A binder for this site has to make a firm interface out of a surface crowded with charge. Arginines, lysines and glutamates cover the target's helices and neighbouring loops, with only a few hydrophobic side chains among them. The target is a cytochrome c-552/4 domain-containing protein from Pseudomonadota, possibly just one domain of it, and the binder is a helical minibinder of 64 residues. Nothing here is measured: the structures are predicted, and every statement about binding is inferred from them.

Target: MKIIFLTWVALLAWAAPLNAEPRYTGSASCSCHRMQLGDWERSLHAKAFNLLKPGRRKAAKKRAGLKPDVDYSTYPMCYKCHVTGYRSAGGFVSAKETPEMLGVGCEMCHGKGSEYKNLHKNKGLTFKRDEARALGQTYATLDAKVCLNCHDNPKNPFKGKLDKKYKFVLEEALLKTKTFHKRYPLTGQH

Starting design: MVDYEDPNIALEDIARYVSDKSAANPHVRALFLMYYAEVSDDDEDITPDDAYRRAFQRLLKALA

At the outset, the binder's first helix lies against the target's R34 and M35. Its second helix runs from the target's K96–E100 loop across W40 and E41 to R56, and its third meets the target's E41 and R42. Each trial makes one edit to the working design, meaning the best design so far, and is compared with it.

The first trial, L33G, removes a leucine on binder helix 2 that rests against the target's W40, E41 and A46. Placed in the working design, it shifts predicted binding unfavorably. The variant has no reliable pose, so its contacts cannot be read. Glycine probably leaves a hollow over one of the site's few hydrophobic patches, and it may also loosen the helix.

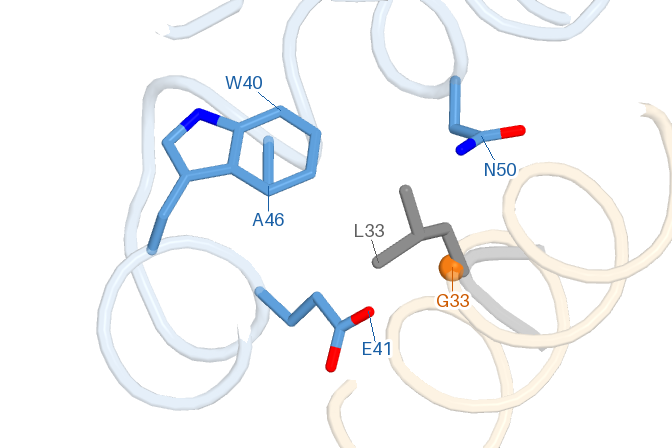
L33G laid onto the earlier design's pose beside target W40, E41, A46 and N50, with the old side chain gray, the new residue orange and the target's residues blue. The close-ups each come from a single predicted structure, whose polar contacts are dashed; a bond that most other predictions lack is treated as absent in the text.

R29K changes a helix 2 arginine that hydrogen-bonds to the target's S27 and forms a salt bridge with its E41. Should the binder carry it, its affinity is expected to fall. The model cannot place the variant with confidence. Lysine keeps the charge, which suggests that arginine's longer reach and broad guanidinium group are needed to serve both partners.

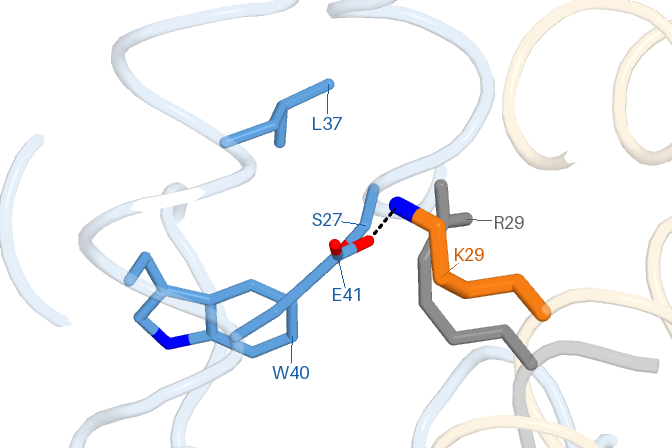
R29K with target S27, L37, W40 and E41.

M34H alters a helix 2 methionine that only grazes the target's N50. Seemingly, this variant's predicted affinity is higher than the working design's, and the edit is carried forward. The histidine lightly touches the target's N50 and K53. Elsewhere, binder D41 switches its salt bridge from target R56 to K47, and binder P48 settles against target R42. A polar ring may suit these polar neighbours, but such faint contact does not clearly explain the gain.

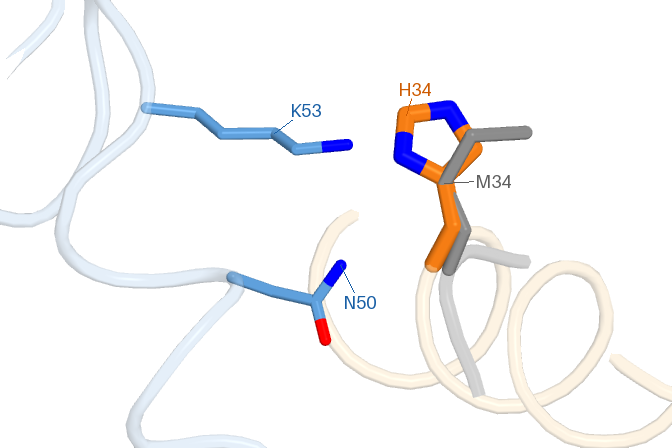
M34H with target N50 and K53.

Y52E replaces a tyrosine on binder helix 3 that hydrogen-bonds to the target's E41 and lies against E41 and R42. Set against the working design, the variant is predicted to bind far less well. No dependable complex emerges. Glutamate gives up both the ring and the hydroxyl donor, and it would likely bring a negative charge close to the target's E41.

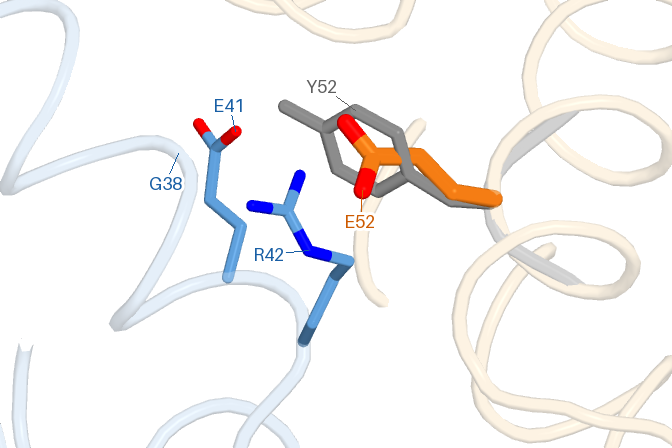
Y52E laid onto the earlier design's pose, with target G38, E41 and R42.

In E38T, the outgoing helix 2 glutamate lies along the target's R56 and forms a salt bridge with it. Introduced into this binder, the edit severely impairs modelled binding, and the pose becomes uncertain. Threonine is short and neutral, so it probably can neither reach this loop arginine nor balance its charge.

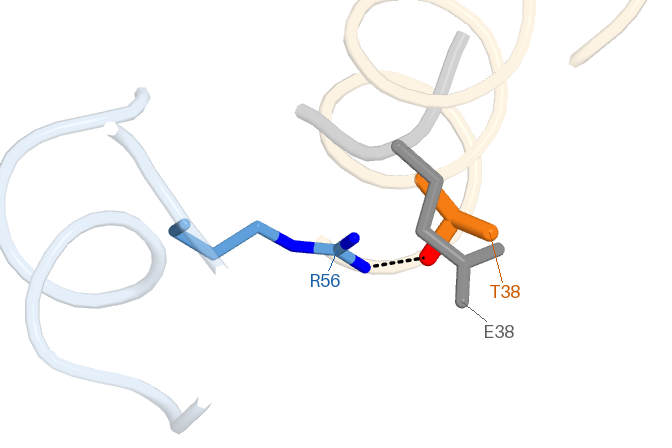
E38T with target R56.

D20A takes the carboxylate from a helix 1 aspartate that is salt-bridged to the target's R34. In the working design, it shifts predicted binding very unfavorably. The binder no longer docks convincingly. Binder R16 also sits near that target arginine, so losing the aspartate may both break an ion pair and leave like charges facing each other with less compensation.

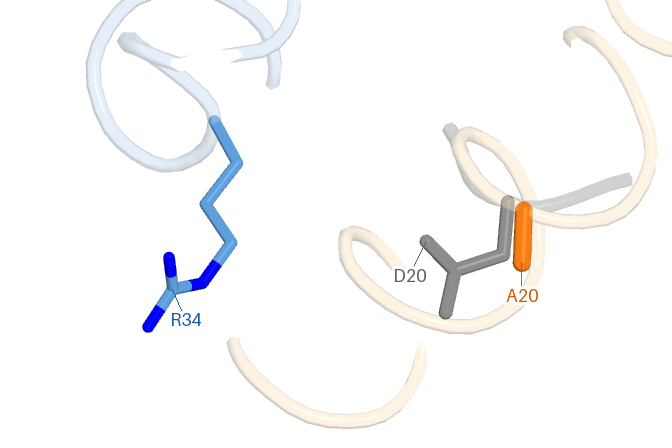
D20A with target R34.

D49N swaps acid for amide on helix 3, where the aspartate forms salt bridges with the target's R42 and R183. Should the binder carry this edit, its computed affinity drops sharply. There is no trustworthy pose to inspect. Asparagine has nearly the size and shape of aspartate, which points to the negative charge as the feature these arginines need.

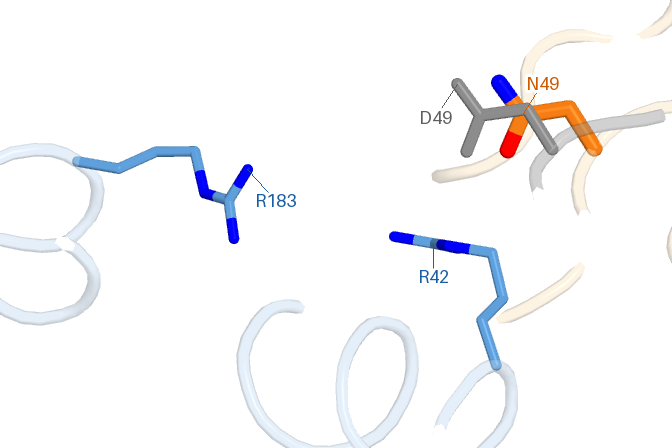
D49N with target R42 and R183.

D20V returns to the helix 1 aspartate paired with the target's R34, this time with a branched hydrophobic side chain. The variant's predicted affinity is lower than the working design's. The valine makes no lasting contact with the target, and binder P48 loses its packing against target R42. As with alanine, the missing ion pair is the likely cause, although the contacts do not show why valine costs less.

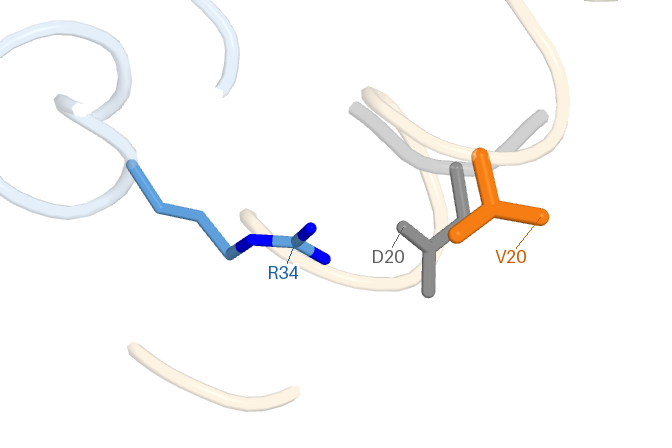
D20V with target R34.

Y52D puts a short acid in place of the helix 3 tyrosine that hydrogen-bonds to the target's E41 and leans on E41 and R42. Compared with the working design, its modelled binding is far inferior, and its placement on the target is unresolved. Aspartate fares like glutamate, so whatever attraction an acid has for the target's R42 apparently cannot replace the ring and its hydroxyl.

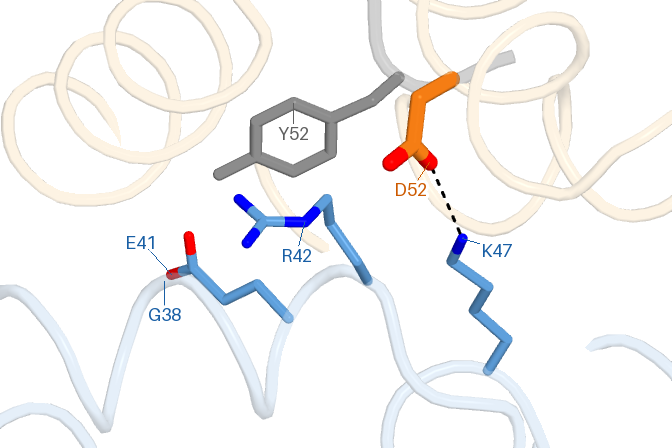
Y52D with target G38, E41, R42 and K47.

D49Y sets a large aromatic residue where the helix 3 aspartate pairs with the target's R42 and R183. The edit greatly impairs predicted binding and leaves no well-defined complex. Aromatic rings can stack against arginine, but there is no sign of that helping here. Since the much smaller asparagine also does badly, loss of charge is the simplest explanation for both.

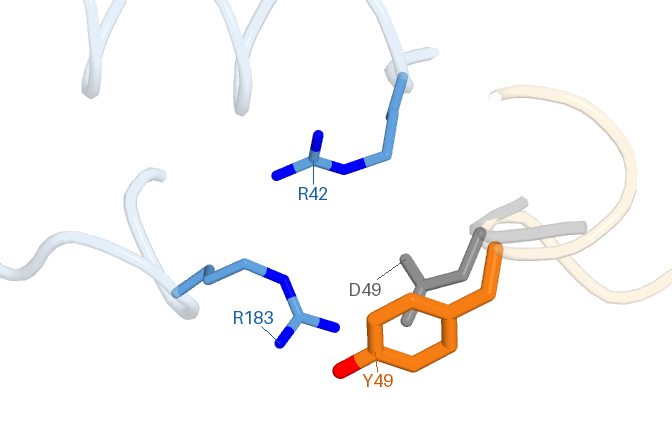
D49Y laid onto the earlier design's pose, with target R42 and R183.

Y36T shortens a helix 2 tyrosine that hydrogen-bonds to the backbone of the target's R42 and rests on R42 and K47. Placed in the working design, it shifts predicted binding favorably, and it is kept alongside M34H. The threonine only brushes the target's E41 and K47. Binder D41 moves its salt bridge from target K47 back to R56, binder D42 loses its bridge to R56, and binder P48 no longer packs against target R42. The design thus improves while giving up contacts. Perhaps the bulky ring hinders the seating of the helices, but the contacts alone do not establish that.

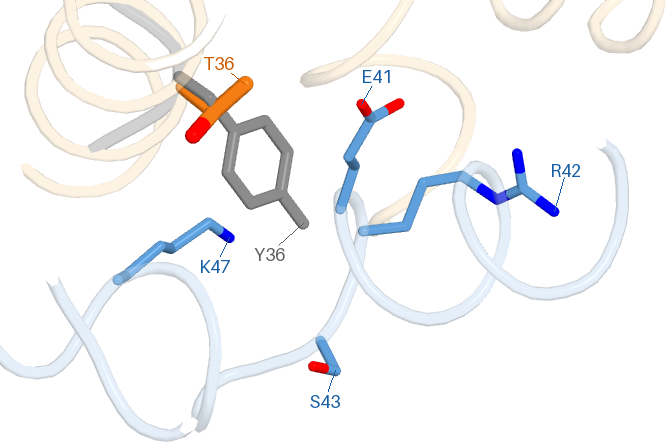
Y36T with target E41, R42, S43 and K47.

A15Y enlarges a helix 1 alanine that sits just within reach of the target's R34, M35 and G38. Should the binder carry it, its affinity is predicted to fall. The tyrosine does pack against the target's R34, L37 and E41, while binder E12 gains a salt bridge to target R34 and binder H34 a hydrogen bond to target N50. However, binder E12, R16 and P26 lose their packing on target M35, R34 and E100, respectively. The ring seems to win its own contacts by disturbing the fit around it.

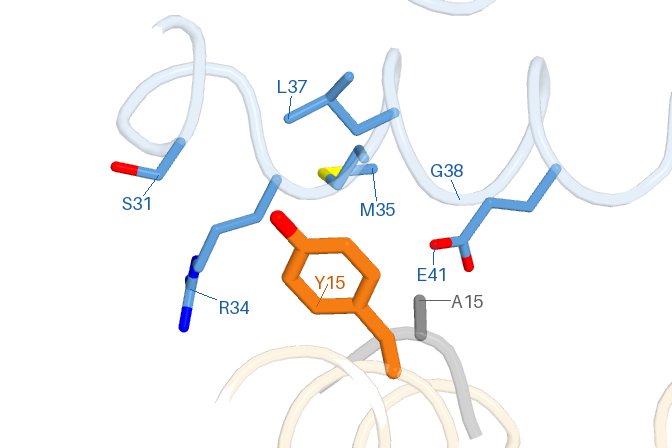
A15Y with target S31, R34, M35, L37, G38 and E41.

Y52H offers a smaller aromatic ring in place of the helix 3 tyrosine, which still hydrogen-bonds to the target's E41 and packs against E41 and R42. This variant's computed affinity is much lower than the working design's, and no credible pose is found. Histidine is normally uncharged, so repulsion by the target's E41 cannot account for every loss at this position. All three replacements lack tyrosine's long ring and terminal hydroxyl, which is the more likely common cause.

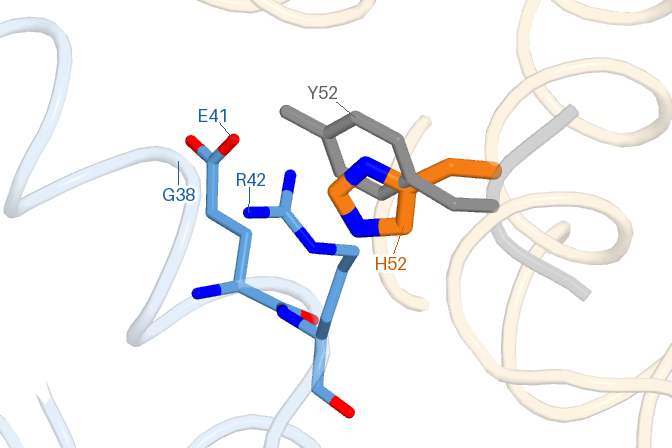
Y52H with target G38, E41 and R42.

P48Y changes a helix 3 proline that now makes only glancing contact with the target's R42. Set against the working design, the variant is far inferior in predicted binding. The model does not settle on a bound arrangement. The old contact is too slight to explain this, but tyrosine may crowd the target, or proline's rigidity may help position the neighbouring binder D49.

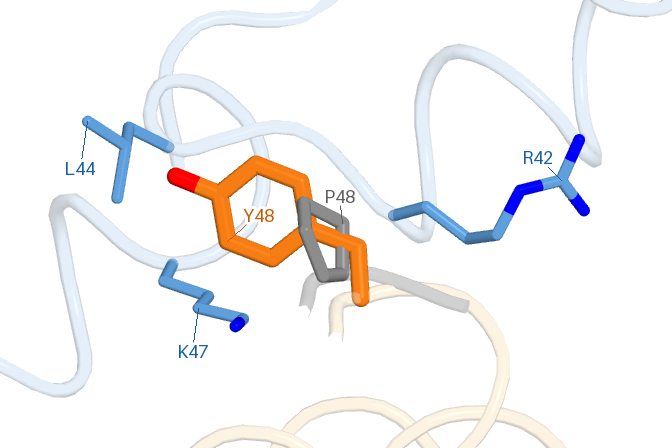
P48Y with target R42, L44 and K47.

S22D adds a charge on helix 1, at a serine that just reaches the target's E100. Introduced into this binder, it strongly impairs modelled binding, and the docking becomes unreliable. Repulsion between the new aspartate and that glutamate is plausible, though so marginal a contact leaves the cause in doubt.

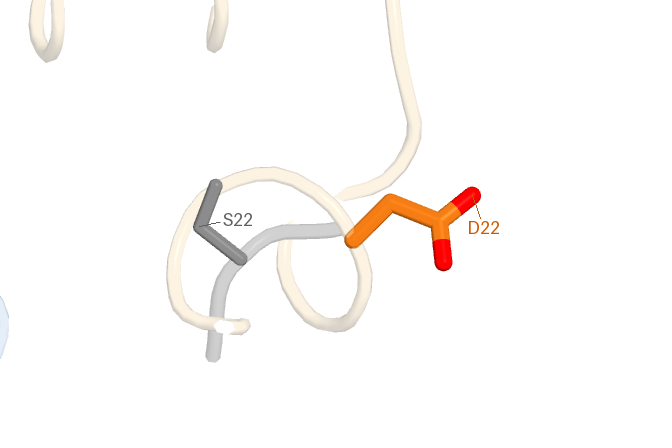
S22D laid onto the earlier design's pose, with no target residue close enough to be drawn.

R29I substitutes a hydrophobic side chain for the helix 2 arginine that links the target's S27 and E41. In the working design, it shifts predicted binding very unfavorably, leaving no clear pose. Isoleucine can supply neither the hydrogen bond nor the salt bridge. Together with the lysine result, this suggests that the position needs arginine's geometry as well as its charge.

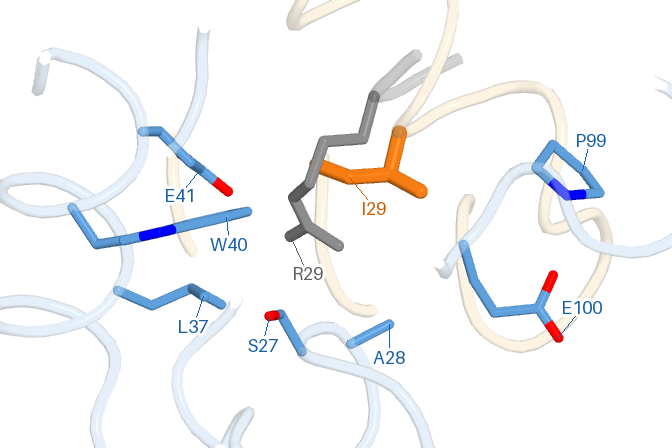
R29I with target S27, A28, L37, W40, E41, P99 and E100.

H34M restores the original helix 2 methionine in place of the histidine, which by now hydrogen-bonds to the target's K53. Should the binder carry it, its affinity is expected to rise, and the edit is kept. The methionine again only grazes the target's N50, while binder E38 gains a salt bridge to target R56 that may outweigh the lost hydrogen bond. Histidine is preferred when binder position 36 is tyrosine and methionine when it is threonine, so the choice here appears to depend on context.

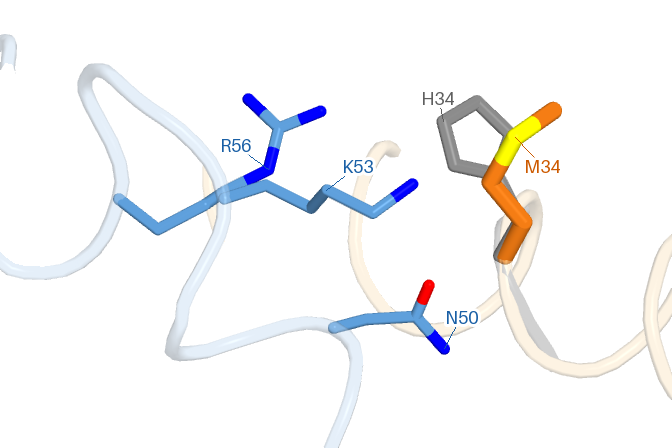
H34M with target N50, K53 and R56.

This variant is the best design overall. The two edits at position 34 cancel, so it differs from the start only by Y36T. That edit alone gives far better predicted binding than the starting design, with a confidently modelled interface.

Final design: MVDYEDPNIALEDIARYVSDKSAANPHVRALFLMYTAEVSDDDEDITPDDAYRRAFQRLLKALA

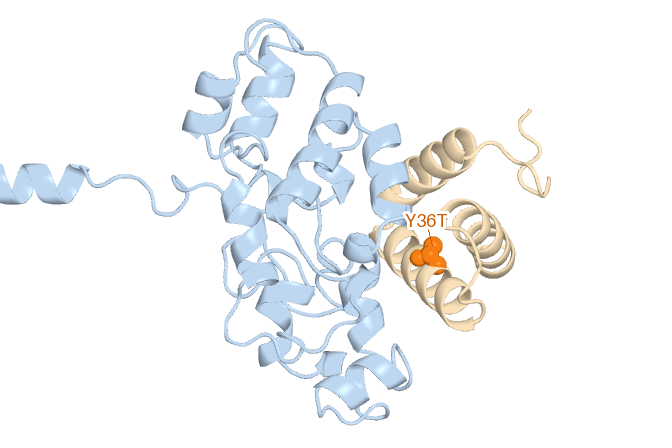
The whole final complex, with the target pale blue, the binder pale orange and the side chain that differs from the start as orange spheres.

The predictions favor a binder that meets this target's arginines with acids: binder D20 for target R34, binder D49 for target R42, and binder E38 for target R56. Binder D41 also pairs with target R56 and R57 in the final model, but is untested. Around the target's E41, they favor arginine at binder position 29 and tyrosine at 52, with the leucine at 33 covering target W40 and A46.

Other positions appear to want restraint in size. Threonine is favored over tyrosine at binder position 36, and methionine over histidine at 34 once that threonine is present. The predictions argue against a bulky ring at binder position 15 or 48, an acid at 22 or 52, and neutral replacements at 20, 38 or 49. They also caution against seemingly conservative swaps such as R29K, D49N and Y52H, and against assuming that a side chain with more contacts makes a better design.